Substitutions in a minibinder against RsfS

The target was the ribosomal silencing factor RsfS from Pseudomonadota.

Target sequence: MTSEQLKDFVVKLLDEKKATNIHVIDVRGKSALTDFMVIASGTSSRQVSSLAEILQTSLHKEKIRALSLEGRSEGEWVLMDLNDVIVHLFKPEIRDHYNLETLWAEGEKSISAQRGLPSTLTP

Starting binder, 92 residues: GPPETFIVRATADGDRITLEVLDENGKSLVKRESPLPDDVRKSKQNVVLKLFELYDKDGDLFLVLARFRRDPVKGTWSMTAELLSYRPAPPQ

Predicted structure:
């Protein structure tokens, strides 16, 4: 599965399972970690945790195992590392607090607007 | 206003890590040195994703996302990190 196909699979599944405010940020050439960020909201900690479990189970059926899954038990902010895609599942107030889209998504209207740089730069 | 561009330096050396956020001119804004996190060191997986909240002297928050990778042959950990979010301190 290509990084784009993986991103599309994740978005489709989140939409089918009623995640809200699904946003995809293409970070190819901008991020040292991944190709796409998929950001979505659940209405409660239970829904956020459930969405994470559903994604994990469905991806496993496609022979894709997450490299890392953080925050599922709390359901406040789940991070799922699929290498080519990092999925962020939030409760809405936590999402508004951190506002990842402002730092990264500004580049959808202007590619040069990225603020976060690769961590491996040395003096 | 806050700097438009930040640089994150991240190194892992043995069981120590360093995270540093610099402004666009290379001035160090915040630096954290610590042991490798326990949940990374003890992990059965070869990849662990971690968030680090770094507060500078003014109370500005730099949220850093780090991916730790263990070399399956050497057993050594490396780290790639980048700024995920920046939030200025609230006004006085």
């Amino acid at each position: 599965m290509t990084s784009e196909q993986l991103k599309d699979f994740v978005v489709k599944l989140l939409d089918e399972k009623k995640a809200t405010n699904i946003h995809v940020i293409d970070v190819r050439g901008k991020s040292a970690l991944t190709d796409f960020m998929v950001i979505a909201s659940g209405t409660s900690s239970r829904q956020v945790s459930s969405l994470a479990e559903i994604l994990q189970t469905s991806l496993h059926k496609e022979k894709i195992r997450a490299l890392s899954l953080e925050g599922r038990s709390e359901g406040e902010w789940v991070l799922m590392d699929l290498n080519d895609v990092i999925v962020h599942l939030f409760k809405p107030e936590i999402r508004d607090h951190y506002n990842l889209e402002t730092l990264w998504a500004e580049g959808e209207k202007s590619i040069s607007a990225q603020r976060g740089l690769p961590s491996t730069l040395t003096p | 206003g806050p700097p438009e561009t930040f640089i994150v330096r991240a190194t892992a050396d043995g069981d120590r890590i360093t995270l540093e956020v610099l402004d666009e001119n290379g001035k160090s804004l915040v630096k954290r040195e610590s042991p490798l996190p326990d949940d990374v060191r003890k992990s059965k997986q070869n990849v662990v994703l971690k968030l680090f909240e770094l507060y500078d002297k003014d109370g500005d928050l730099f949220l850093v996302l780090a991916r730790f990778r263990r070399d399956p042959v050497k057993g050594t950990w490396s780290m790639t990190a980048e700024l995920l979010s920046y939030r200025p301190a609230p006004p006085q």

None of these binders was made or tested, so all structures and binding effects are computed predictions.

The first variant combined Ala10Tyr and Leu49Glu. Ala10, in the binder's first strand, had only grazed the target's Ser119, while Leu49, in the fourth, lay against the target's Asp81 and hydrogen-bonded through its backbone to Ser68. What the pair produced was much weaker predicted binding. The binder shifted, with Tyr10 pairing its backbone with the target's Gln114 and Gly116, and Glu49 sitting close to the target's Asp81. Repulsion between those carboxylates was a plausible cause, though the substitutions were not tried separately. The starting binder remained the working design.

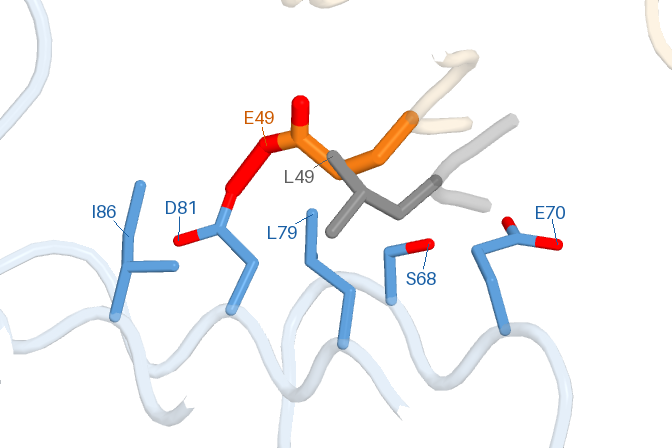
Leu49Glu near the target's Ser68, Glu70, Leu79 and Asp81, with the old side chain gray, the new one orange and target residues blue. The close-ups each come from a single predicted structure, whose polar contacts are dashed; a bond that most other predictions lack is treated as absent in the text.

Glu82Ser changed the binder's sixth strand, where the glutamate had hydrogen-bonded to the target's Ser31 and the backbone of Ala32, and rested against Leu33 and Trp104. In this variant, the modelled bond with the target was stronger than in the working design. Serine kept the Ser31 and Leu33 contacts, and the binder's Leu84 reached the target's Met37, although backbone hydrogen bonds to the target's Ser68 and Trp104 disappeared. Perhaps serine supplied the useful hydrogen bond without holding a charge against hydrophobic residues. It was carried forward.

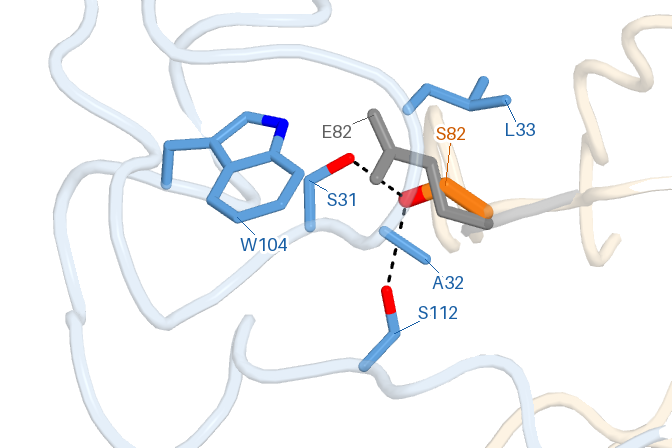
Glu82Ser beside the target's Ser31, Ala32, Leu33 and Trp104, with the old binder overlaid on the new pose.

Leu84Thr, on the same strand, replaced a side chain nestled among the target's Met37, Trp77, His88 and Leu100. In silico, affinity declined relative to the working design. The binder moved, and threonine retained only Leu100 from that group, while its backbone bonded to the target's Trp104. A hydroxyl probably suited this largely hydrophobic pocket poorly, and the leucine stayed.

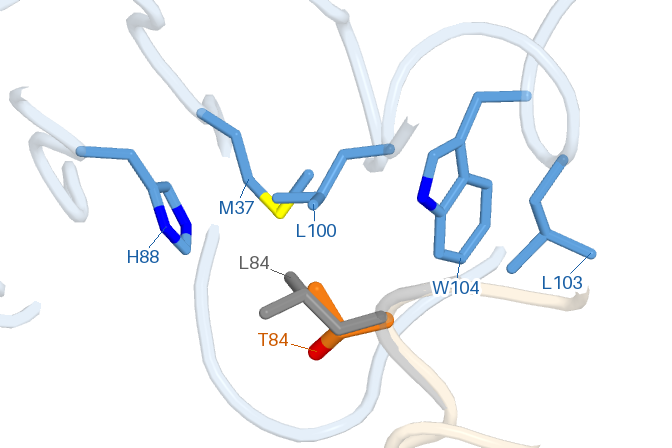
Leu84Thr near the target's Met37, His88, Leu100 and Trp104, with the old binder overlaid on the new pose.

Gly14Ile and Val47Glu came together. Gly14, in a binder loop, had no lasting contact with the target, and Val47, in the fourth strand, leaned on the target's Leu67. The result was far weaker predicted binding, and both were dropped. Ile14 found no steady partner, while Glu47 still touched Leu67 but lay near the target's Asp81 in an altered pose. Charge repulsion may have contributed, as may the loss of a flexible loop glycine.

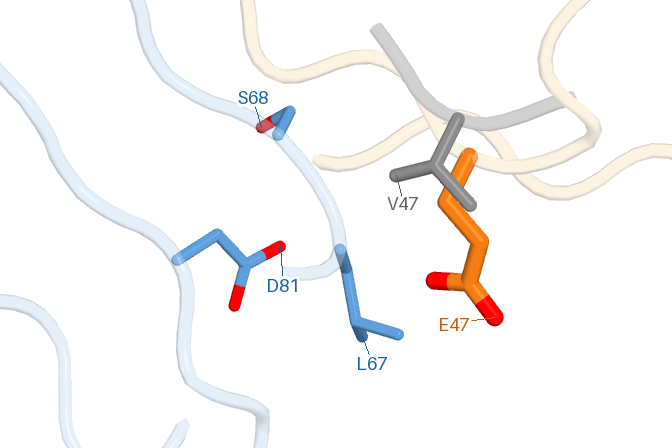
Val47Glu with the target's Leu67, Ser68 and Asp81.

Leu49Met was paired with Leu65Phe. Leu49 had been touching the target's Asp81, and Leu65, in the binder's fifth strand, the target's Leu33 and Ile86. The computed bond was much weaker than in the working design. Yet Met49 spread across the target's Ser68, Leu69, Glu70 and Leu79, giving up Asp81, and Phe65 added Leu79 to its existing partners. The contacts did not explain the loss or show which substitution caused it. Neither was kept.

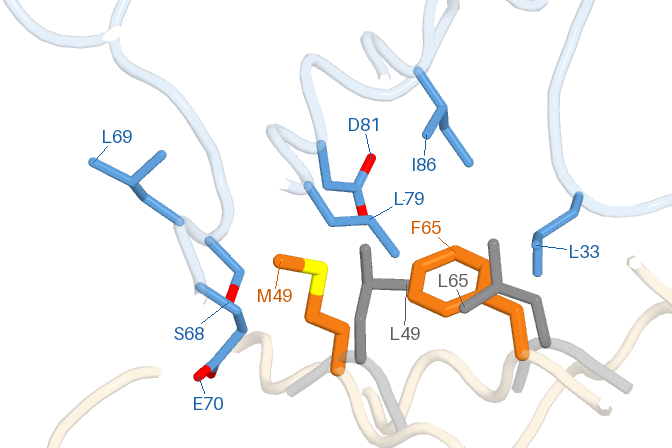
Leu49Met and Leu65Phe facing the target's Leu33, Ser68, Glu70, Leu79 and Ile86.

Ser85Asn altered a sixth-strand residue that hydrogen-bonded to the backbone of the target's Tyr98. Predicted affinity was on par with the working design. Asparagine preserved that bond and added another to the backbone of the target's Asn99. Either small polar side chain apparently served, and serine was retained.

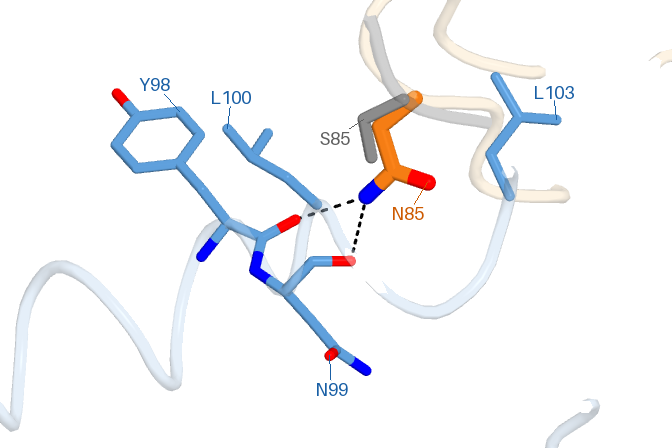
Ser85Asn next to the target's Tyr98, Asn99 and Leu100.

Trp77Thr replaced the binder's own Trp77, a sixth-strand residue that just brushed the target's Leu121. It left modelled binding essentially unaltered. Threonine rested on Leu121 and paired backbones with it, and the binder's Leu84 regained its backbone bond to the target's Trp104. The large ring seemed dispensable, but the working design stayed as it was.

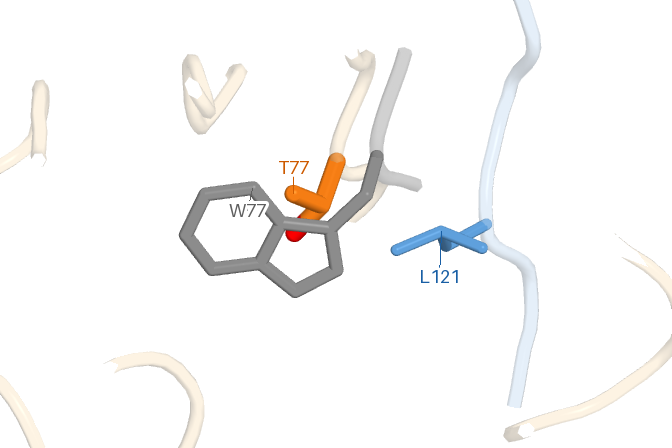
Trp77Thr beside the target's Leu121.

Val47Leu lengthened the binder side chain lying on the target's Leu67. Here the predicted bond was far weaker than in the working design. Leucine touched the same partner, but the binder repositioned. Valine's branching close to the backbone favors strands and may have helped set the docking geometry, though the contacts gave no clear explanation. Val47 remained.

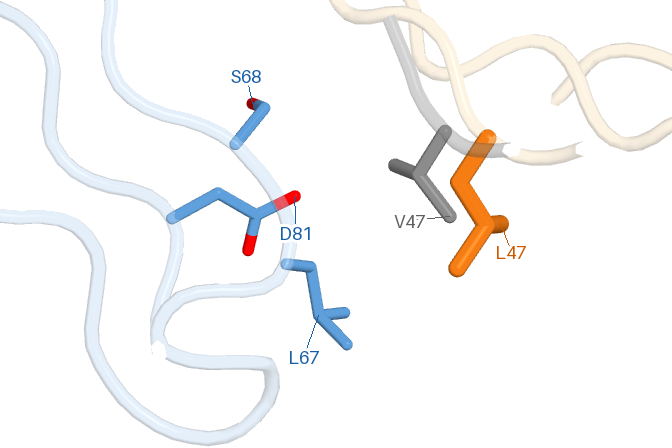
Val47Leu with the target's Leu67, Ser68 and Asp81.

Leu51Val shortened a fourth-strand residue that contacted the target's Trp77 and Leu79. In silico, affinity improved over the working design. Valine kept Trp77 and let go of Leu79, so added contact was not the reason. Its preference for strands might have helped, or leucine's particular shape may have fitted awkwardly. Val51 joined Ser82 in the working design.

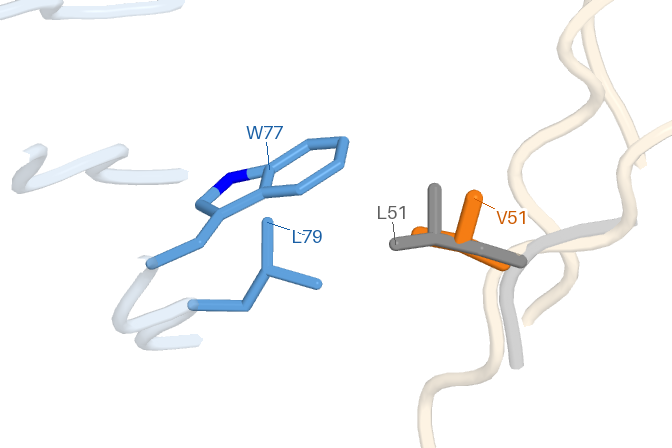
Leu51Val facing the target's Trp77 and Leu79.

Thr5Ile and Arg87Ile arrived together. Thr5, in a binder loop, had skimmed the target's Ser110 and Ile111, and Arg87, in the sixth strand, was by now only faintly touching the target's His97. What they produced was tighter predicted binding. The pose changed, with Ile87 settling on the target's Tyr98 and the binder's Ser85 gaining a hydrogen bond to the backbone of the target's Asn99. Ile5 remained marginal, near the target's Ser110, Ser112 and Ala113. Hydrophobic packing on Tyr98 was an appealing explanation, but neither substitution was isolated. Both were carried forward.

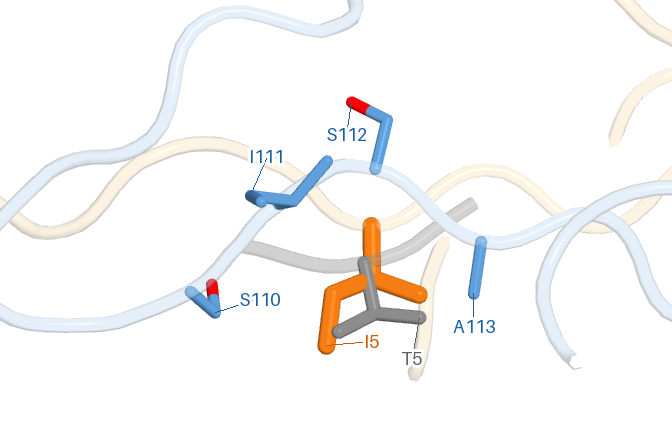
Thr5Ile near the target's Ser110, Ile111, Ser112 and Ala113.

Leu84Val returned to the binder leucine lodged among the target's Met37, Trp77, His88 and Leu100, whose backbone was again bonded to Trp104. The modelled bond was about as strong as in the working design. Valine kept only Met37 and Leu100. Since it is nearly the shape of threonine, the earlier loss may have reflected polarity more than size, although the surrounding design had changed in between. Leu84 stayed.

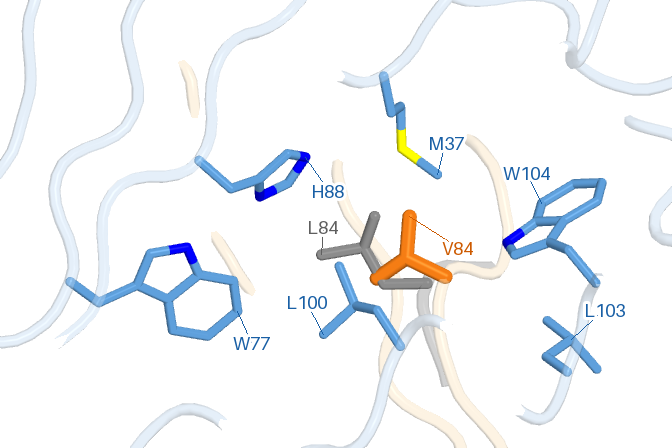
Leu84Val among the target's Met37, Trp77, His88 and Leu100.

Arg67Ala truncated a fifth-strand arginine that formed a salt bridge with the target's Asp81, lay against Leu33 and hydrogen-bonded to that leucine's backbone. Computed affinity fell sharply relative to the working design. The variant could not be placed on the target with confidence, so there were no new contacts to trust. Alanine lacks both the charge and the reach of arginine, which probably served as an anchor and was retained.

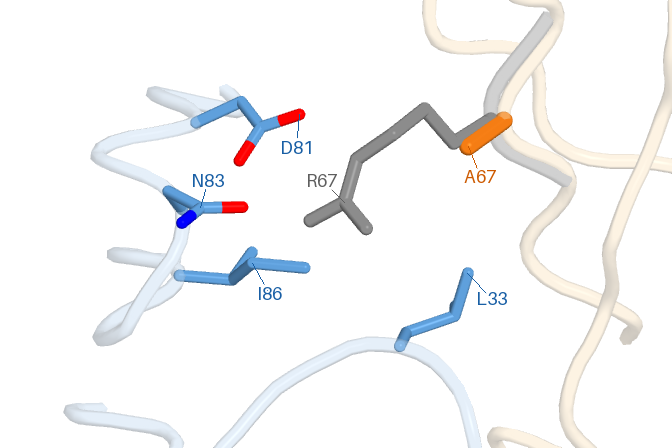
Arg67Ala near the target's Leu33, Asp81 and Asn83, with the variant overlaid on the earlier design's pose.

Val51Trp put a large ring where the binder's valine met the target's Trp77. Predicted binding came out much the same. The tryptophan contacted both Trp77 and the target's Tyr98, and the binder's Leu49 and Leu65 picked up the target's Leu79. There was evidently room here, which argued against small size as the reason valine had helped. Val51 was kept.

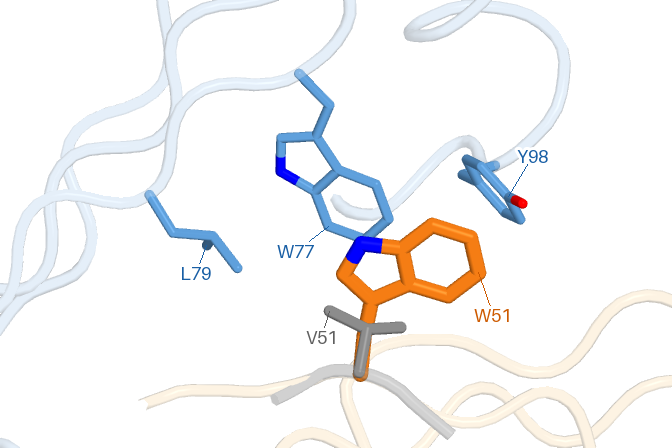
Val51Trp with the target's Trp77, Leu79 and Tyr98.

Leu63Asp changed a fifth-strand leucine that rested on the target's Trp77 and Tyr98. In this variant, the predicted bond was weaker than in the working design. Aspartate touched only Tyr98, and the binder's Ser85 lost its hydrogen bonds to the target's backbone. A short, charged side chain was probably a poor cover for these aromatic rings, and it was not adopted.

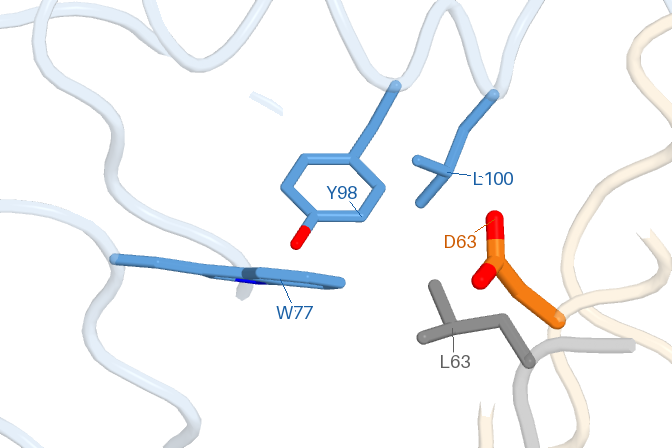
Leu63Asp facing the target's Trp77, Tyr98 and Leu100.

Leu49Gln substituted, on its own, the binder leucine beside the target's Asp81. In silico, affinity dropped far below that of the working design. Glutamine left Asp81 for the target's Ser68, Glu70 and Leu79, and hydrogen-bonded to the Leu79 backbone. A neutral residue could therefore be costly here too. Leucine's branched, nonpolar shape may simply have fitted better, and it remained.

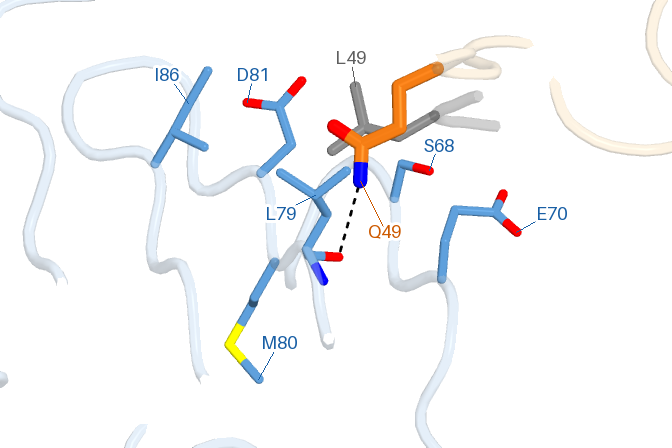
Leu49Gln near the target's Ser68, Glu70, Leu79 and Asp81.

Val47Trp and Leu49His jointly replaced the fourth-strand residues touching the target's Leu67 and Asp81, respectively. They gave weaker modelled binding. Trp47 stayed on Leu67, and His49 hydrogen-bonded to the target's Ser68, Asp81 and Glu70, but the binder's Leu65 and Leu84 lost the target's Ile86 and Met37. The polar gains may not have repaid that lost packing. The decline was milder than with Val47Leu, so bulk alone could not explain the results at position 47. The pair was discarded.

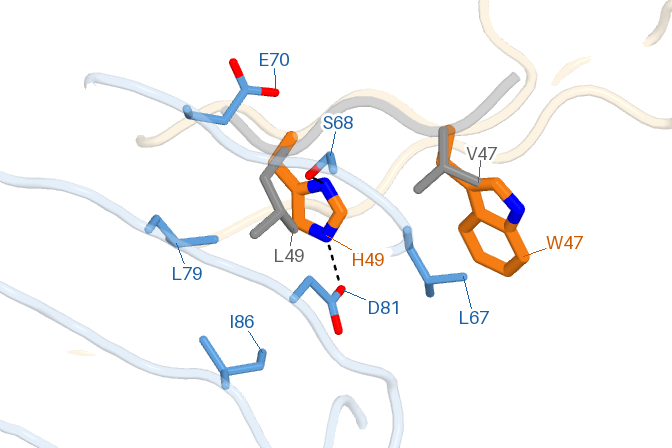
Val47Trp and Leu49His with the target's Leu67, Ser68, Glu70 and Asp81.

Leu83Ala trimmed a sixth-strand side chain that sat on the target's helical Leu103. The computed bond was weaker than in the working design. Alanine made only glancing contact with the target's Leu103, Trp104 and Ser112, and was probably too short to bury that hydrophobic surface. Leu83 was retained.

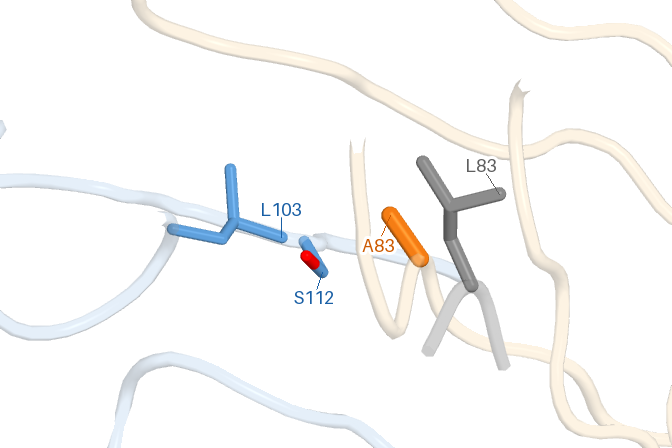
Leu83Ala beside the target's Leu103 and Ser112.

Ser78Thr added a methyl group to a sixth-strand residue with no persistent target contact. Predicted affinity was level with the working design. Threonine came just within reach of the target's Pro118, Ser119 and Leu121, apparently too lightly to matter, and was not carried forward.

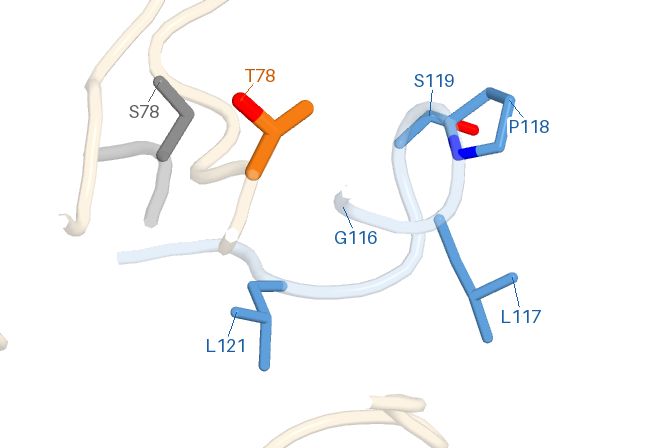
Ser78Thr near the target's Pro118, Ser119 and Leu121.

The best design overall carried Thr5Ile, Leu51Val, Glu82Ser and Arg87Ile. It was predicted to bind much better than the starting binder, with a confidently modelled interface.

Final sequence: GPPEIFIVRATADGDRITLEVLDENGKSLVKRESPLPDDVRKSKQNVVLKVFELYDKDGDLFLVLARFRRDPVKGTWSMTASLLSYIPAPPQ

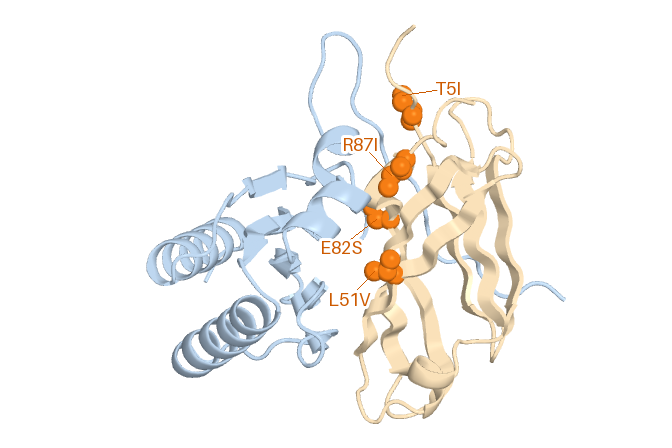
The whole final complex, with the target pale blue, the binder pale orange and side chains that differ from the start as orange spheres.

Against RsfS, the predictions favored an interface carried mainly by the binder's fourth, fifth and sixth strands. They favored arginine at binder position 67, bridging to the target's Asp81 and the Leu33 backbone, along with Val47 on the target's Leu67 and Leu49 beside its Asp81. Every variant that changed one of those binder residues lost predicted affinity, even when it added contacts.

Elsewhere, the predictions favored hydrophobic side chains on the target's hydrophobic patches: leucine at binder position 63 over Trp77 and Tyr98, leucine at 83 on Leu103, leucine or valine at 84 against Met37 and Leu100, and valine or tryptophan at 51 on Trp77. Small, neutral polar residues suited position 82, by the target's Ser31, and position 85, by its Tyr98 backbone. Isoleucines at 5 and 87 were supported only as a pair, and positions 77 and 78 tolerated threonine. The predictions argued against acidic residues near the target's Asp81 or its aromatic patch, polar residues at 49 or 84, and cutting 67 or 83 back to alanine.